A phenylalanine on a helix of the target, an AP2/ERF domain-containing protein from Enterobacteriaceae, is the most distinctive residue of the site considered here. It lies in a hydrophobic patch flanked by glutamates on one side and arginines on the other. The binder is a helical minibinder of 63 residues. All structures and binding effects described here are computational predictions, not experimental measurements.

Target sequence: MMPWHSPETDAILESMPRKQKRQKLIYNIAENDAEFCIGCIMDGKIIRHGAYAAWINMLQRCYGESYRSARKQYLQVSLDPTWHKFSAFYAWWKPRYRTGWHLDKDLLIPGNQVYGPSTCVYIPKELNNFTVGRDCKRGDLPIGVSWDKQHGKYMSRANDSKGKYLFLGLYDDPMEAHEAWFFKKLEIALEYKGLCDSIHPDLYRGVQRKLLFIHREQLAA

Starting binder sequence: DDDDDEELFAIMIAGAQRYLQNGDDDRLKRVINIFFQMFPDADSIKEFGSYFDDDQIEALLER

Structure prediction before any mutation:
């Protein structure tokens, strides 16, 4: 059974003093110095504090040999040393976490490989989906571009803020099709300015720069 | 940050110039709207206009 967490169960765990502290460092580097229970069995369910779940997941991405060997994208990922202590991560997490939001490490600094208090932000699902995207790369074609066999041209499509595909046209040049995707994503990003500004002063600019980072990668390939 | 803004500026200028030359009104309108929303300051607007001659500016204003 997968461990569960919620704001309600997090609050319950936080009220429970930790009876036995783990003596060994996790991955020989990280200390669980929590003063409250980070998990329990309640009503036959395994409950795990949301901050602890996020922290363990980051440690696995940064230091878990088996996990990383199966996932090439994490081979260069690392963790800011301040987050080697759970209490430091929890202090950062508490005012920033919202139910259903996702931890992101590369919107504030596109291309960033370091989890840390200055590089991470919690964002809602729709913003996460917009920037990570269902705009998938198909073979050797740039992001947003596919081959339209019927017309013998390259098709440009972009997902909007609701996940709907928007048809942007047919092009002879796949890089022109990609450019249509790029400008359309920048246009849609304008809808997120208010939300981004409410989360972090650098987040909206980070979204724009992430789209630029993706665009650069298509030009280099 | 400034290098990223300059690159975005250059990409949008080059795109606008191509779309204007090719008569691609839909993409031209899109990139112009994006540009002025991203760079609304008077200096950026003046610099944007400096990449177009008077006939091109008139064409942009009609679209």
């Amino acid at each position: 059974m997968m461990p569960w967490h919620s704001p309600e169960t997090d609050a319950i765990l936080e009220s429970m003093p930790r009876k036995q502290k783990r003596q060994k460092l996790i991955y020989n580097i990280a200390e669980n110095d929590a003063e409250f229970c980070i998990g329990c069995i309640m009503d036959g369910k395994i409950i795990r504090h949301g901050a602890y779940a996020a922290w363990i997941n980051m440690l696995q991405r940064c230091y878990g040999e088996s996990y990383r060997s199966a996932r090439k994208q994490y081979l260069q990922v690392s963790l800011d040393p301040t987050w080697h202590k759970f209490s430091a991560f929890y202090a950062w997490w508490k005012p920033r976490y919202r139910t259903g939001w996702h931890l992101d490490k590369d919107l504030l600094i596109p291309g960033n490989q370091v989890y840390g208090p200055s590089t991470c932000v919690y964002i809602p699902k729709e913003l996460n989906n917009f920037t990570v995207g269902r705009d998938c790369k198909r073979g050797d074609l740039p992001i947003g571009v596919s081959w339209d066999k019927q017309h013998g041209k390259y098709m440009s499509r972009a997902n909007d803020s609701k996940g709907k595909y928007l048809f942007l046209g047919l092009y002879d040049d796949p890089m022109e099709a990609h450019e249509a995707w790029f400008f359309k994503k920048l246009e849609i990003a304008l809808e997120y300015k208010g939300l981004c500004d409410s989360i972090h002063p650098d987040l909206y600019r980070g979204v724009q720069r992430k789209l630029l980072f993706i665009h650069r990668e298509q030009l280099a390939a | 940050d400034d290098d990223d803004d300059e690159e975005l500026f250059a990409i949008m200028i080059a795109g606008a110039q191509r779309y204007l030359q090719n008569g691609d009104d839909d993409r031209l309108k899109r990139v112009i709207n994006i540009f002025f929303q991203m760079f609304p300051d008077a200096d950026s607007i003046k610099e944007f206009g400096s990449y177009f001659d008077d006939d091109q500016i008139e064409a942009l204003l009609e679209r």

That phenylalanine is target F183, which the binder's first two helices initially meet through I11, Y19, R30, V31 and I34. Each step mutates the best design so far, called the baseline.

The first step combines L8I and M12H in helix 1. L8 rests against target F182 and L212, while M12 only grazes F183. The computed result is weaker binding, and the pair is dropped. The variant cannot be placed reliably on the target. A β-branched residue and a polar ring may both suit this hydrophobic face poorly, but their effects cannot be separated.

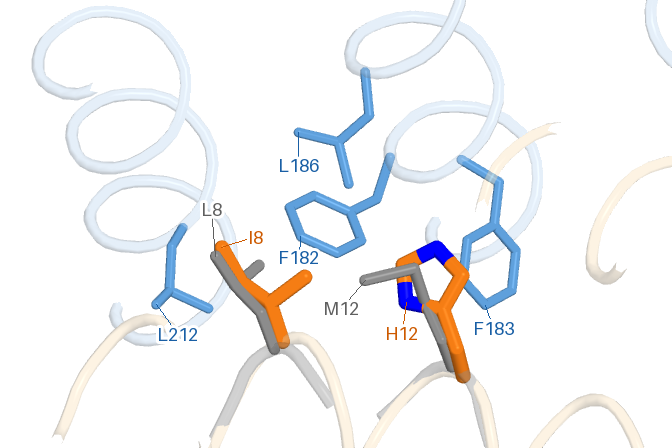
L8I and M12H near target F182, F183, L186 and L212, with old side chains in gray, new ones in orange and target residues in blue. Only one of the repeated predictions is pictured each time, with dashes for its possible hydrogen bonds; the text counts only contacts that most of the models share.

D5L and I11P replace a salt bridge partner of target R205 and a side chain lying against F182 and F183. Predicted binding is worse than that of the baseline, which stays. No dependable binding mode emerges. Proline, lacking a backbone amide hydrogen, plausibly disrupts helix 1, although this step does not isolate it.

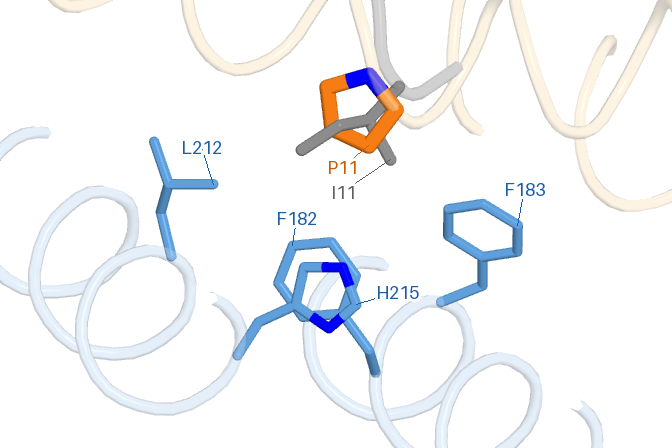
I11P near target F182, F183, L212 and H215.

M12F alone alters the methionine at the edge of target F183. The variant is predicted to bind more strongly than the baseline and replaces it. F12 sits against both F183 and L186, and binder M38 also reaches L186. A broad, rigid ring probably covers this patch better than a flexible methionine.

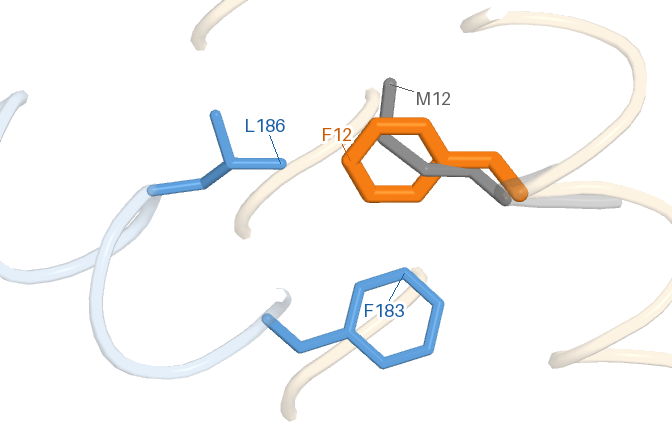
M12F beside target F183 and L186.

L8V and I34V shorten residues in helices 1 and 2, the former touching target F182 and L212, the latter F183 and E187. Were the binder to take on both, the expected result would be a loss of binding, so neither is kept. The complex is too uncertain to read, but the smaller side chains may leave the interface underfilled.

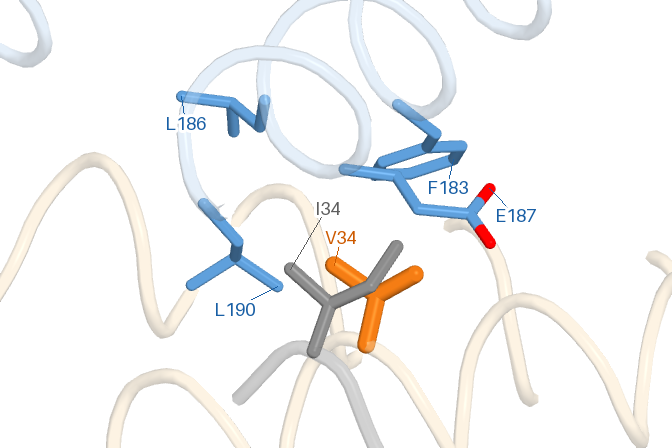
I34V near target F183, L186, E187 and L190.

K46R changes a helix 3 lysine that has no stable contact with the target. Predicted affinity is maintained, and the baseline stands. The arginine likewise stays clear of the target, so this charge-conserving exchange presumably has little to act on.

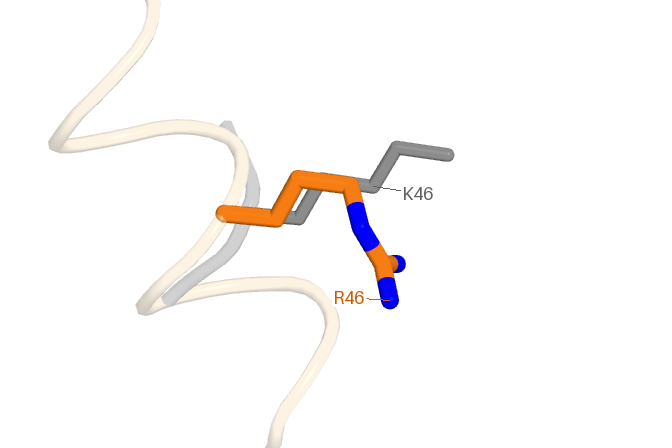
K46R, with no target residue close enough to draw.

D4W and E7Y put aromatic rings in helix 1, where D4 pairs with target R209 and R216, E7 pairs with R216, and both touch L212. The calculation gives weaker binding, and the mutations are discarded. No trustworthy arrangement is found. Losing both acids beside the arginines could be responsible, as could the added bulk.

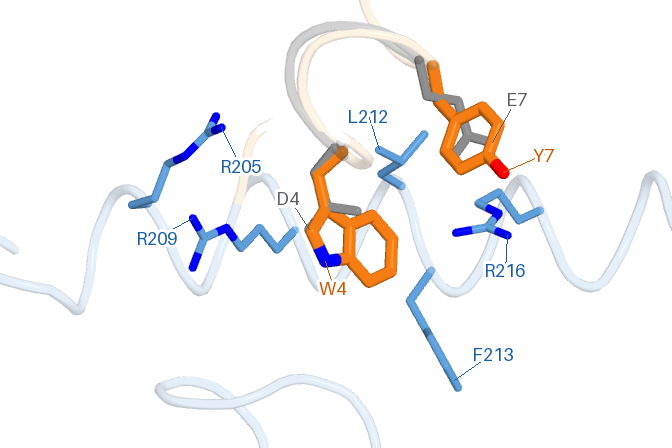
D4W and E7Y near target R205, R209, L212, F213 and R216.

D5L, now by itself, removes the aspartate paired with target R205. Predicted binding is on par with the baseline, and D5 is retained. The leucine leans on R205, and binder E7 gains contact with R216, so nonpolar contact may offset the lost salt bridge. This also points to I11P as the likelier cause of the earlier decline.

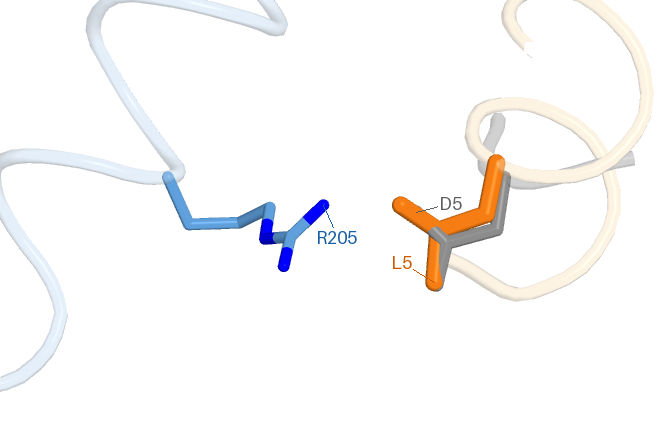
D5L beside target R205.

Q37R lengthens a helix 2 residue that lies against target L190. In the model, this variant binds more strongly and becomes the baseline. R37 keeps the L190 contact and forms a salt bridge with E187, while binder M38 gains contact with L190 and Y19 leaves F183. Arginine seems suited to this boundary, offering an aliphatic stem to the leucine and a charged tip to the glutamate.

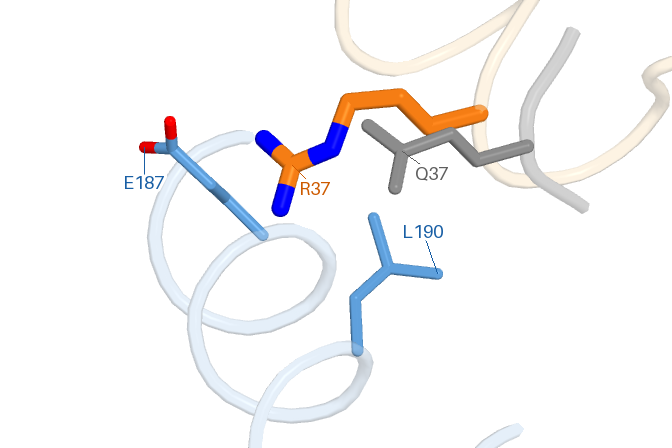
Q37R beside target E187 and L190.

The next step joins D4Y to F12L. D4 touches target R209 and L212 and pairs with R216, while F12 covers F183 and L186. Together the mutations would be expected to cost binding, and they are set aside. Y4 still touches R209 and L212 but forms no salt bridge, and L12 reaches only F183. Binder Y19 returns to F183, but the D1–R205 hydrogen bond, R37–E187 salt bridge and M38–L186 contact disappear. Thinner coverage of L186 is a possible cause, though either mutation may contribute.

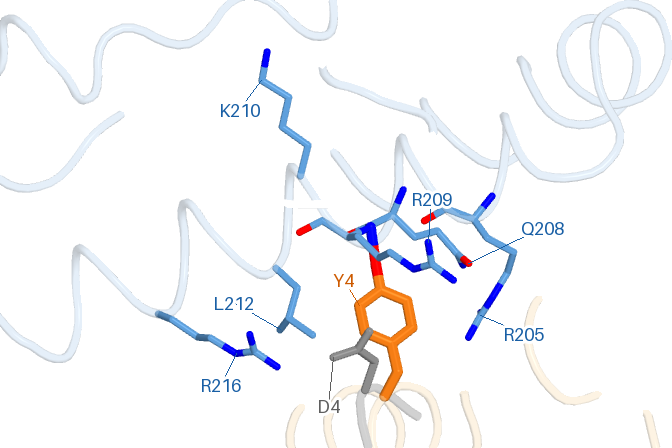
D4Y near target R205, Q208, R209, K210, L212 and R216.

D1Q and R18A each remove a charge. D1, in the N-terminal loop, pairs with target R209 and makes a backbone hydrogen bond with R205, while R18, in helix 1, pairs with E176 and E179. Computed affinity decreases, leaving the baseline in place. Q1 merely rests against R209, and A18 makes no lasting contact. The loss of complementary charge on one or both flanks is the likely explanation.

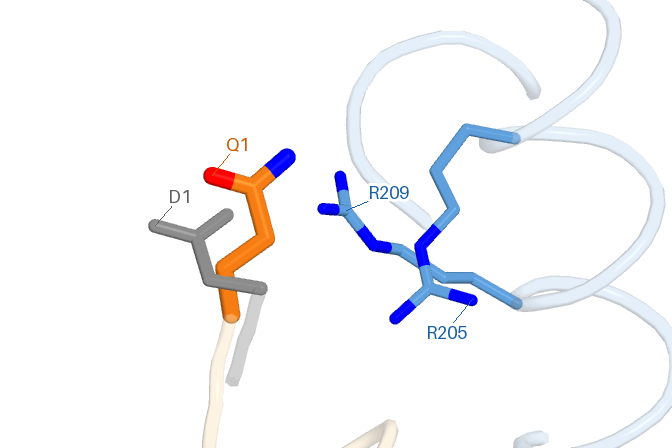
D1Q near target R205 and R209.

D4L makes nonpolar the aspartate that touches target R209 and L212 and pairs with R216. Computed binding is essentially unaltered, so the baseline is kept. L4 lies against R205 and R209 instead, and binder L8 loses L212. The contacts gained and lost appear to balance.

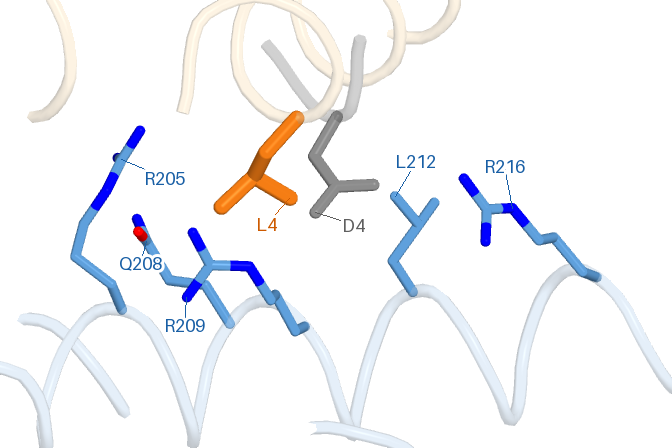
D4L near target R205, Q208, R209, L212 and R216.

D4L then appears with I34L, which changes the helix 2 residue touching target F183 and E187. Predicted binding is better than that of the baseline, and both are carried forward. L4 meets R205, Q208 and R209, while L34 keeps the isoleucine's partners. Binder Y19 gains a hydrogen bond to E179 and contact with F183, R27 trades its hydrogen bond to Y171 for one to the E176 backbone, and L8 leaves F182 and L212. Since D4L alone was neutral, the gain probably comes from I34L or the combination, perhaps because leucine lets the helices settle differently.

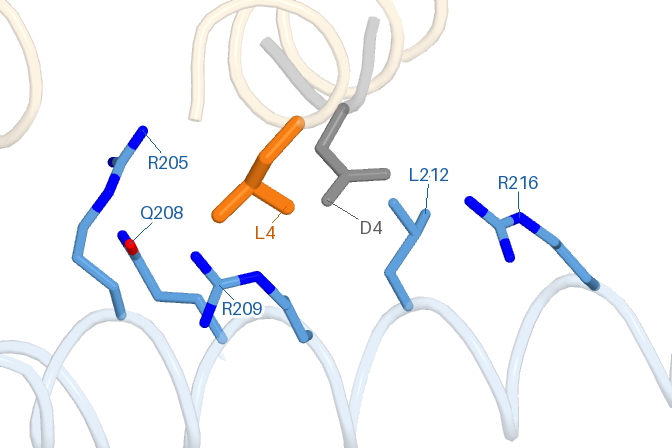
D4L near target R205, Q208, R209, L212 and R216.

G15A and A59R alter a helix 1 glycine that just brushes target E179 and a helix 4 alanine with no stable target contact. The variant is modelled to bind more strongly and becomes the baseline. A15 touches F183 as binder Y19 gives up that contact, while R59 remains off the interface. Alanine may fill a small gap and steady the helix, but a contribution from A59R cannot be excluded.

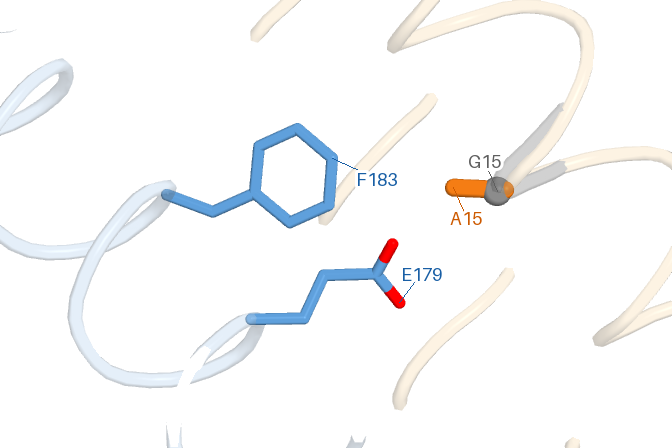
G15A beside target E179 and F183.

E6A and E7R replace neighbouring glutamates in helix 1. E6 has no regular target partner, whereas E7 touches L212 and pairs with R216. No appreciable change in binding is predicted, and neither is adopted. A6 remains free, and R7 keeps L212 but brings positive charge close to R216. The contacts do not explain why this is tolerated.

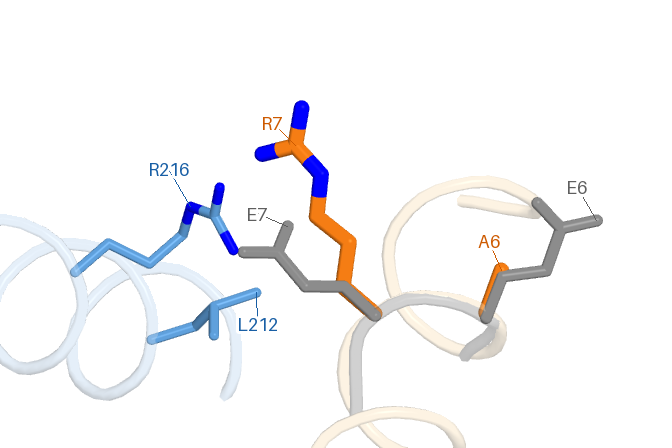
E7R and E6A near target L212 and R216.

R63Q neutralises the C-terminal side chain, which does not engage the target. Predicted affinity holds level, and the baseline is unchanged. Q63 is equally uninvolved, consistent with a position outside the interface.

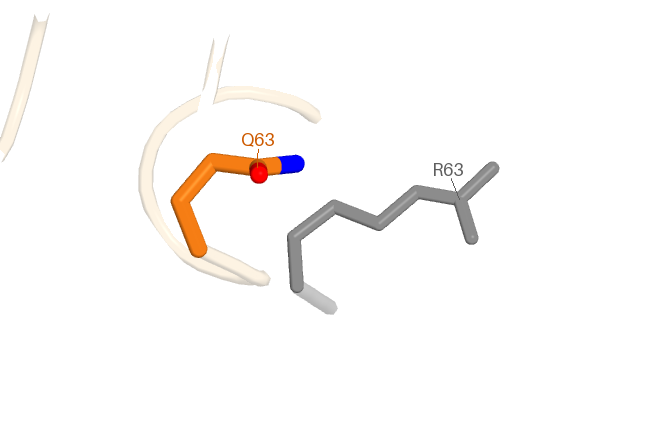
R63Q, with no target residue close enough to draw.

The best design overall carries D4L, M12F, G15A, I34L, Q37R and A59R. Its interface is modelled with confidence, and it is predicted to bind far better than the starting design.

Final binder sequence: DDDLDEELFAIFIAAAQRYLQNGDDDRLKRVINLFFRMFPDADSIKEFGSYFDDDQIERLLER

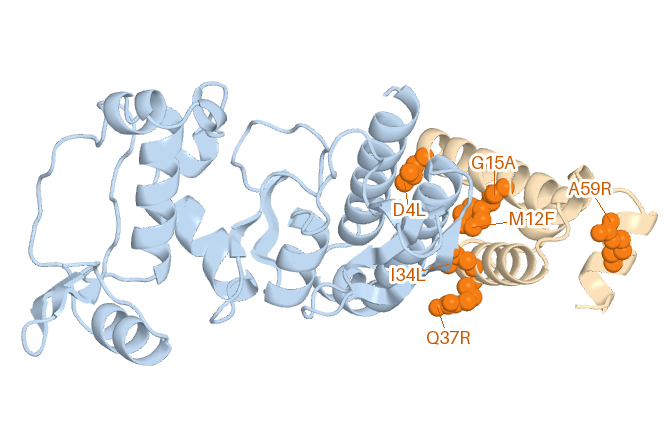
The final complex, with the target in pale blue, the binder in pale orange and side chains that differ from the start as orange spheres.

For this target, the predictions favor a hydrophobic face built around F183 and L186. Binder position 12 does best with an aromatic ring, supported by I11, a small A15, V31 and L34, with L8 and M38 against L186. Around that core they favor arginine at 37 to span target L190 and E187, and retain R18, Y19 and R27 facing E176 and E179. Acidic D1, D5 and E7 complement the target's arginines, although individual salt bridges at 4, 5 and 7 appear dispensable, and leucine is accommodated at 4 and 5. Conservative changes at 46 and 63 matter little. The predictions disfavor proline within helix 1, β-branched residues at 8, smaller core side chains, aromatic rings at 4 and removing the charges at 1 and 18 together, though each of these cautions rests on paired mutations.